# Mutational analysis of a minibinder against a Desulfobulbaceae thioesterase family protein

Target sequence: MHYVATKICRASEIGYNGNLFGGAMLSWLDEAGAAFAGYLCRTPNMVTLKMDEVRFKRPVKISHHVRIYARVYQVGTTSLTIDVEARRFDFTKDLEEIVCSTRIVYVKIDDQGQAAAIDPHLRATMETATLADLMQRL

Starting minibinder sequence: QKLSADELTLKITAEEKDGKPVIVVKAKSADGKEYTLRRPASSVSARFKGKPALDIKDMKKAVDAVFEKLQ

This is the structural model for those sequences.
Amino acid sequence: MHYVATKICRASEIGYNGNLFGGAMLSWLDEAGAAFAGYLCRTPNMVTLKMDEVRFKRPVKISHHVRIYARVYQVGTTSLTIDVEARRFDFTKDLEEIVCSTRIVYVKIDDQGQAAAIDPHLRATMETATLADLMQRL
Amino acid sequence: QKLSADELTLKITAEEKDGKPVIVVKAKSADGKEYTLRRPASSVSARFKGKPALDIKDMKKAVDAVFEKLQ
Repeated sequence: MHYVATKICRASEIGYNGNLFGGAMLSWLDEAGAAFAGYLCRTPNMVTLKMDEVRFKRPVKISHHVRIYARVYQVGTTSLTIDVEARRFDFTKDLEEIVCSTRIVYVKIDDQGQAAAIDPHLRATMETATLADLMQRL
Repeated sequence: QKLSADELTLKITAEEKDGKPVIVVKAKSADGKEYTLRRPASSVSARFKGKPALDIKDMKKAVDAVFEKLQ
């Protein structure tokens, strides 16, 4: 998986139990996945169609830094499916642990909100698992 | 019911019901209990094959509501 972003849990994003809100975690995953998909497809015009298998494994606390990773799972004509994984770093344990994972479907759209084909060259590169070359172009 | 973040699994989609967008969250807890939450979606920016795109504000609210329900 490719590193995308680090988020730091802030007091404004925790609930009454001291844990990061589930919705806040979801927004971090979608933001990172969308950025990753947009760069690979060379467009900001990617919309979220579906979030699948969102697995909440461990809580996130104020002291945690959360590193978010992504990879391409599947390439469609107008869609890109991205695996996204959030890992918390606990400075007291010097350990990184998975806290949440999901599989997100993004669709490229045109200016009228209609599905649009992803550039065939970019699709072909993603299908050959040479993502390092694509990430270099970012 | 106290919701732990441990082993909760969600599936999030949008549908259209009677011409109105609806966000659907299907939850499965660690003990195997299943729950489906449906909420009105607040906007439709795009559609793909009849399904509305998901808006992050709608998703955040729906997910937080699921955690409150299974708590």

The site on the thioesterase family protein comprised an extended stretch, target V47 to P59, and a neighbouring helix, target G22 to A34. The 71-residue binder paired its first strand with the former, laid its helix against the latter, and reached target V107 and I109 with a loop. All structures and changes in binding were computational predictions, and none was measured experimentally. Each design added mutations to the best sequence so far, called the reference, which was initially the starting minibinder.

## The paired strand and its flanks

Design 1 combined K11L, F48T, L54K and M59V. Binder K11 had touched target D52, F48 target L49, V107 and A115, L54 target T48 to K50, and M59 target L26 and M51. Predicted binding was far worse. T48 of the binder retained only target V107, K54 traded some packing for a hydrogen bond, and V59 scarcely reached target M51, suggesting a loss of hydrophobic burial.

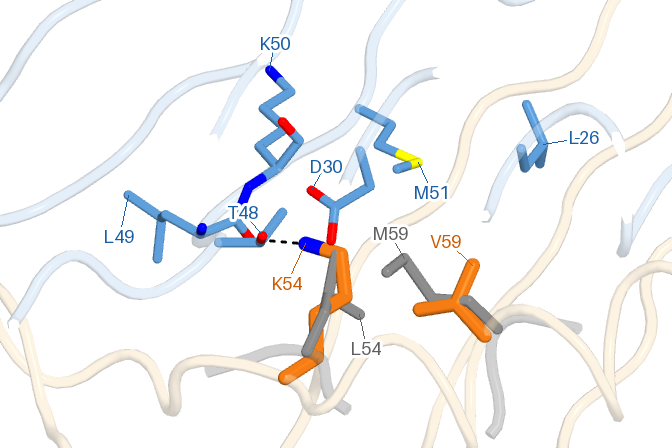
L54K and M59V near target L26 and T48 to M51, with old side chains gray, new ones orange and target residues blue. Here and below, any dashes link polar atoms that lie close in one sampled model; the discussion ignores those that don't recur across predictions.

Design 2 carried D6Q, E7W and I12M. Binder D6 had grazed target F56, E7 had bonded to its backbone, and I12 had rested on target L26 and M51. It was predicted to bind worse. Q6 gained target P59, W7 gained target K57 and M12 kept its partners, so their contacts did not explain the decline.

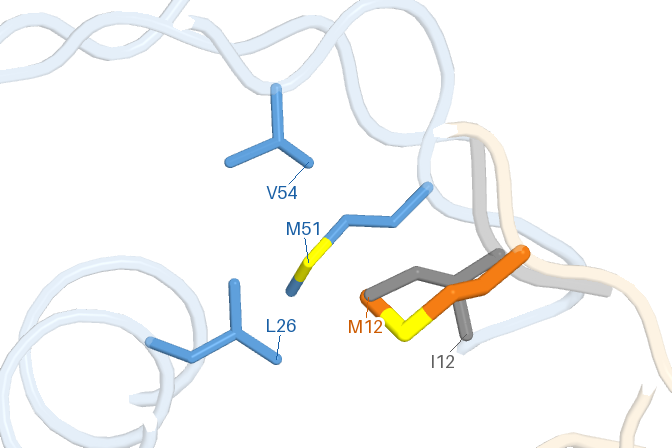
I12M beside target L26, M51 and V54.

In design 3, D6W and R47H accompanied L10V and K60L. Binder R47 had skimmed target G113, L10 had covered target V54 and F56, and K60 had met target G23 and S27. The prediction was for far worse binding. Although W6 and L60 added contacts, V10 lost packing against target V54 and a backbone bond to target E53, possibly weakening the strand pairing.

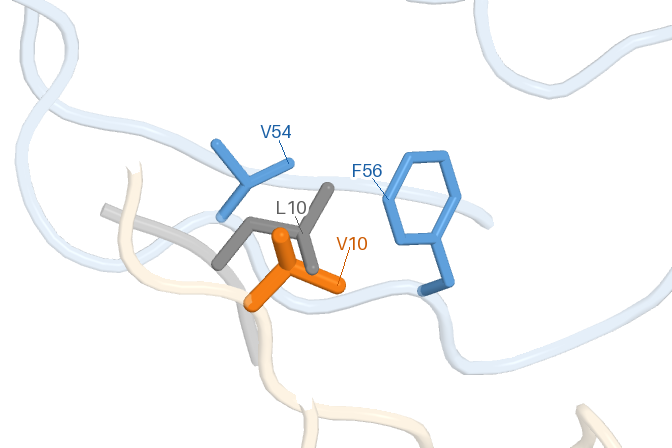
L10V beside target V54 and F56.

Design 4 joined A5G and K51F, at positions in marginal contact, to M59F, whose methionine had lain on target L26 and M51. It was predicted to bind far worse. F59 kept both partners and added target D30, leaving no obvious explanation, though a rigid ring may fit here less well than flexible methionine.

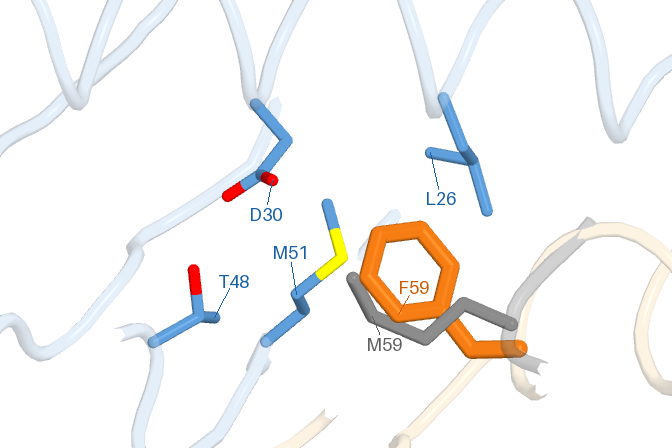
M59F among target L26, D30, T48 and M51.

Design 5 introduced D6Y, T13E and S29T; of the original residues, only T13 had made firm contact, with target K50. Predicted binding was essentially unchanged. Y6 hydrogen-bonded to target N19 and lay along target K57 to P59, while E13 loosened its contact. These effects may have been small or have cancelled.

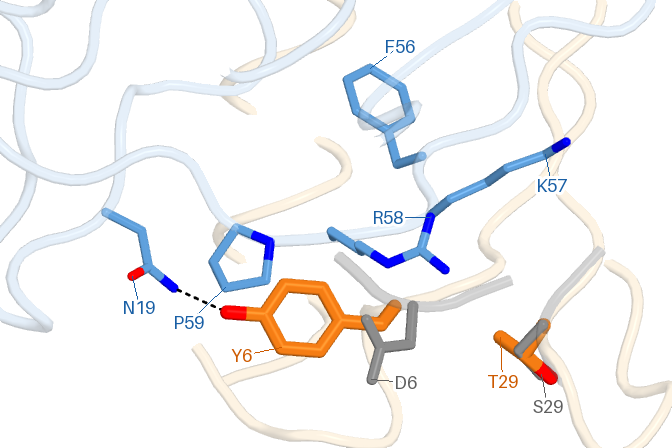
D6Y and S29T, with target N19 and F56 to P59.

## The target helix and the surface around target F56

Design 6 comprised E7Y, L10F, I56M and F67Y. Binder E7, L10 and F67 had all met target F56, and I56 had lain against target S27 and D30. This variant was predicted to bind worse. The mutated positions kept their partners and binder D6 gained salt bridges, so the contacts offered little explanation; crowding of aromatic rings around target F56 was one possibility.

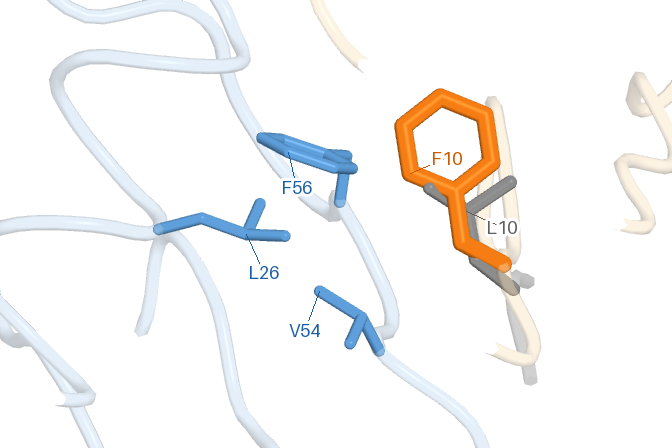
L10F near target L26, V54 and F56.

Design 7 brought together D6F, L10M and I56R, replacing the aspartate near target F56, the leucine over target V54 and the isoleucine facing target D30. It was predicted to bind better and became the reference. R56 formed a salt bridge with target D30 and reached target E31, M10 preserved the hydrophobic packing, and F6 made only glancing contact. A positive charge beside two acidic residues plausibly helped, although no mutation was isolated.

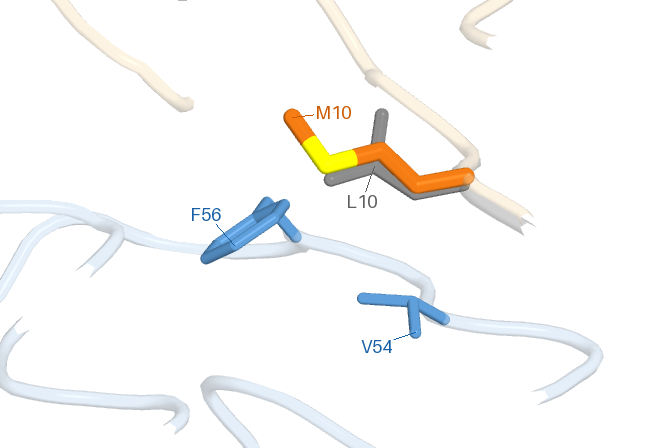
L10M against target V54 and F56.

Design 8 added S4I, M10Q and A46N. Binder S4 had been free of the target, M10 had covered target V54 and F56, and A46 had nestled against target V47, I109 and G113. Binding was predicted to worsen. Q10 lost target F56 and N46 had no stable partner, suggesting that polar amides suited these largely nonpolar surfaces poorly.

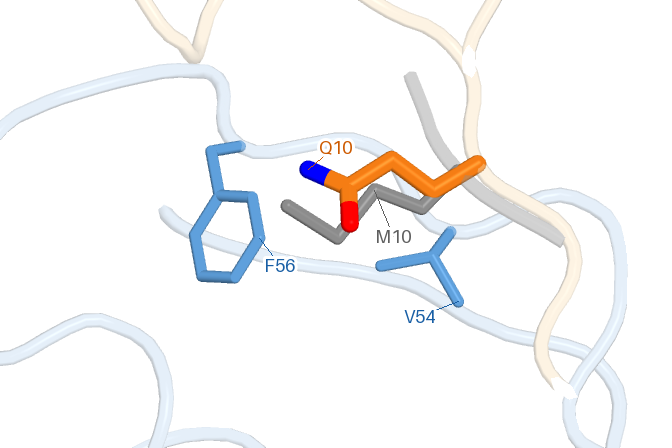
M10Q beside target V54 and F56.

Design 9 contained Q1T, D64L and F67V. Binder Q1 had hydrogen-bonded to target N17 and D64 to the backbone of target G23, while F67 had touched target G22 and F56. It was predicted to bind worse. None of the replacements held a lasting contact, probably because leucine's side chain cannot hydrogen-bond and valine was too short.

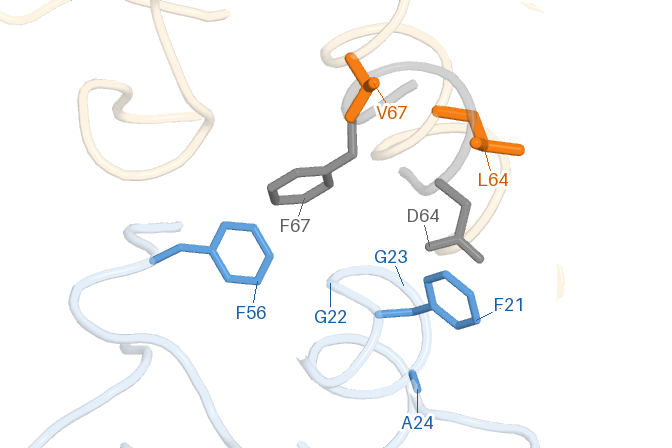
D64L and F67V near target F21 to A24 and F56.

## The binder loop and adjoining helix

In design 10, the mutations were E7D, A53L and K60P. Binder E7 had brushed target F56, A53 had touched target V47, and K60 target G23. Predicted binding stayed about level, and design 7 remained the reference. L53 extended to target L49 and I109, and P60 still met target G23. Contacts lost elsewhere may have offset the added packing.

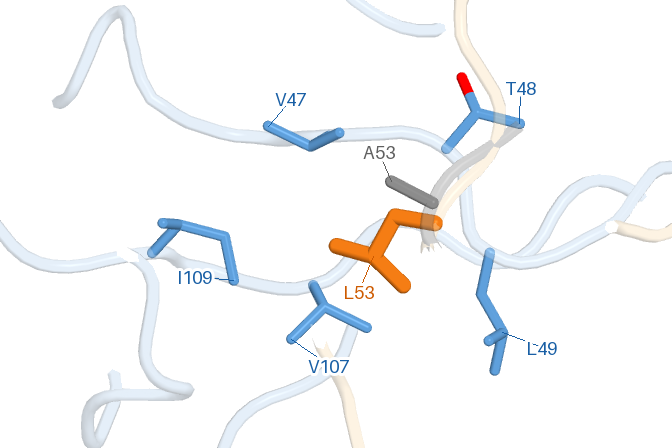
A53L among target V47, L49, V107 and I109.

Design 11 combined A46N, R56H and K60H, altering the alanine on target V47 and I109, the arginine paired with target D30, and the lysine on target G23. It was predicted to bind far worse. N46 again disengaged, and H56 offered a hydrogen bond in place of the salt bridge. A new bond from H60 to target A24 apparently could not compensate.

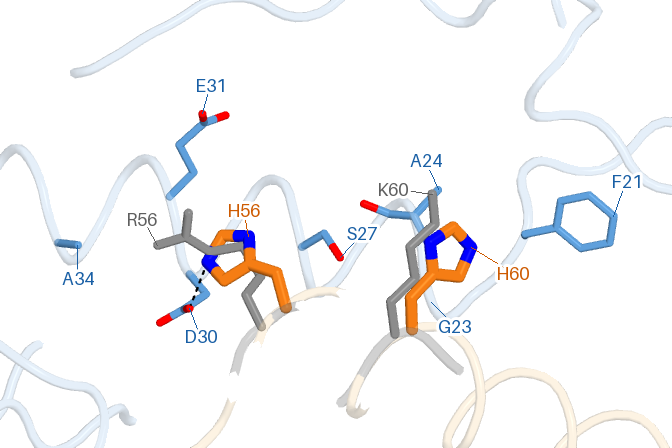
R56H and K60H near target G23, A24, D30 and E31.

Design 12 carried A5Q, K11V, L54I and F67L. Binder A5 had lacked a partner, K11 had sat by target K50 and D52, L54 on target T48, K50 and M51, and F67 on target G22 and F56. Better binding was predicted, and this became the reference. Q5 and L67 both touched target F56, I54 lay along target T48 to K50, and V11 packed against target K50 and D52. Removing the repulsion between neighbouring lysines may have contributed, though the mutations could not be separated.

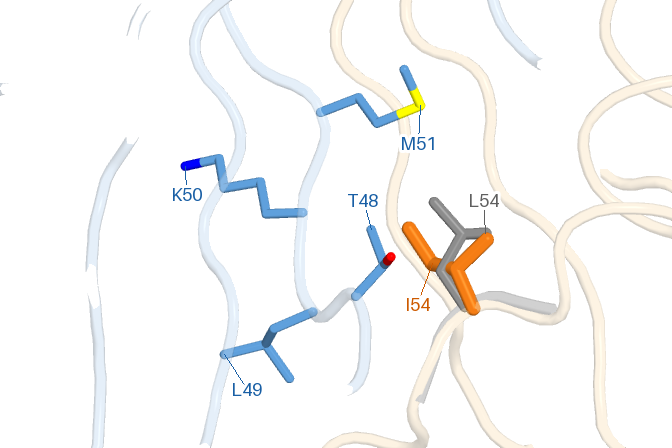
L54I alongside target T48 to M51.

Design 13 introduced F6K, I12M, F48W and I54Y. In the new reference, F6 had spanned target F56 to P59, I12 had met target M51, F48 target L49, V107 and A115, and I54 target T48 to K50. It was predicted to bind far worse. K6 largely withdrew, W48 exchanged target A115 for a hydrogen bond to target T78, and Y54 lost the backbone bond to target T48. The larger rings may have displaced the loop.

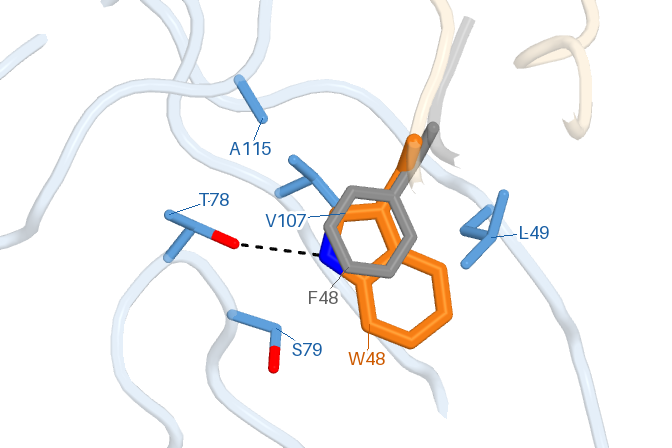
F48W among target L49, T78, V107 and A115.

Design 14 paired D18N and R39H, both outside the interface, with K60A, whose lysine had touched target G23 and A24. It was predicted to bind about as well as the reference, which was retained. A60 still met target G23, suggesting that the long side chain was dispensable.

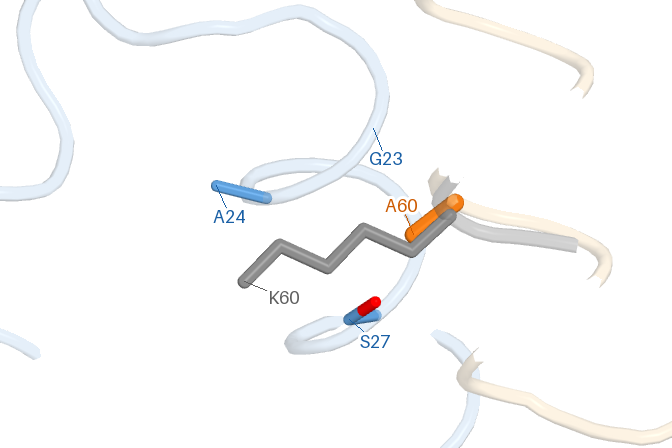
K60A beside target G23, A24 and S27.

K60A recurred in design 15 with L8I and A27V. Binder L8 had only grazed target V54 and R55, and A27 had no partner. Again, predicted binding hardly moved, and the mutations were not kept. I8 remained peripheral and A60 stayed on target G23, consistent with tolerance at these positions.

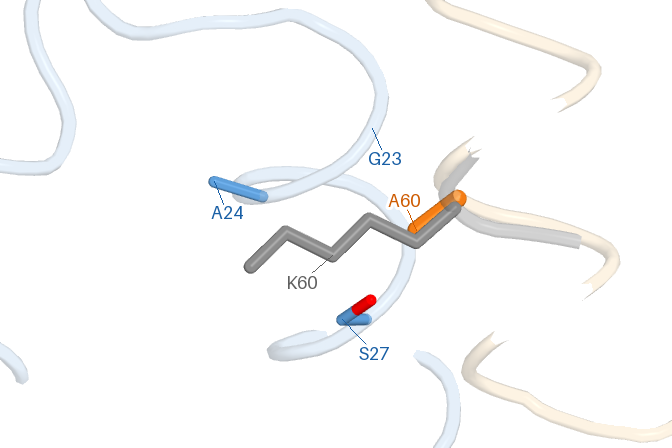
K60A with target G23, A24 and S27.

## The rim of the site and the strand register

Design 16 comprised F6Y, A46Y, I54H and L67D. Binder F6 and L67 had shared target F56, while A46 and I54 had together covered target V47 to K50. Far worse binding was predicted. Both tyrosines preserved their contacts, but H54 shifted from target L49 and K50 to target M51, and D67 lost contact. Polar residues at these two formerly hydrophobic positions were the likelier cause.

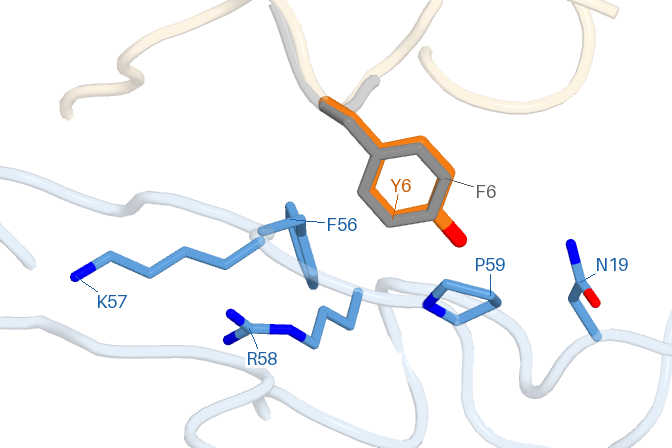
F6Y near target N19 and F56 to P59.

Design 17 contained Q5A, R56M and D64E. Binder Q5 had touched target F56, R56 target S27, D30 and E31, and D64 target F21 and G23. The design was predicted to bind worse. A5 made little contact, E64 added a bond to the backbone of target G22, and neutral M56 could not form the salt bridge, which again pointed to the value of that charge pair.

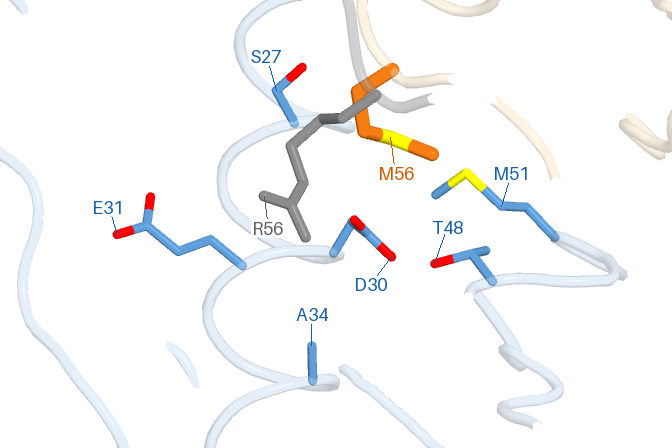
R56M among target S27, D30, E31 and T48.

Design 18 combined F6N, T9I and I12D. Binder F6 had lain along target F56 to P59, T9 had touched target E53 and R55, and I12 had paired with target M51. Predicted binding was worse. N6 disengaged, while the backbone bonds to target V54 and M51 passed from binder positions 10 and 12 to I9 and V11. The strand appeared to have slipped by a residue, perhaps to keep charged D12 off target M51.

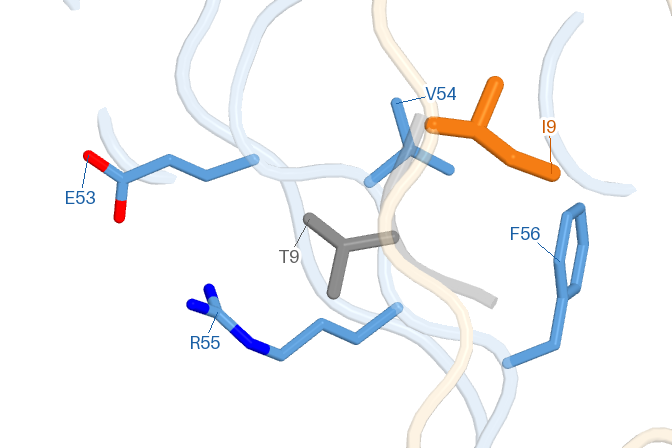
T9I beside target E53 to F56.

## The interface as a whole

Design 12 was the best overall and was predicted to bind far better than the start, with a confidently modelled interface. It carried D6F, L10M and I56R from design 7, together with A5Q, K11V, L54I and F67L.

Final sequence: QKLSQFELTMVITAEEKDGKPVIVVKAKSADGKEYTLRRPASSVSARFKGKPAIDRKDMKKAVDAVLEKLQ

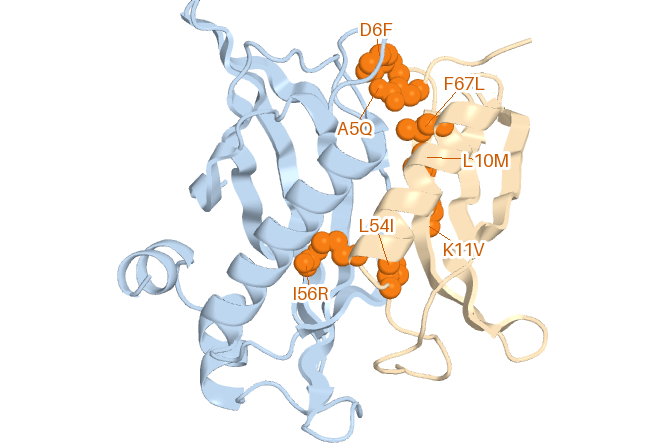
The final complex, with the target pale blue, the binder pale orange and side chains that differ from the start as orange spheres.

Because mutations always came in groups, preferences at single positions remained inferences. The predictions favored a binder strand paired with target M51 to V54, carrying methionine or leucine at position 10, valine at 11 and isoleucine at 12, with F6 lying along target F56 to P59. In the binder loop, they favored small A46, aromatic F48 and an aliphatic residue at 54 over the nonpolar surface around target V47 and L49. In the binder helix, they favored R56 opposite target D30 and E31, flexible M59 on target L26 and M51, a hydrogen-bond acceptor at 64, and a hydrophobic residue at 67 long enough to reach target F56. Binder position 60 tolerated alanine.

The changes to avoid, each found in designs predicted to bind worse, were polar or charged side chains at binder positions 10, 12, 46, 54 and 67, smaller or bulkier replacements at 48 and 59, and loss of the arginine at 56. Additional contacts at the rim did not reliably improve predicted binding.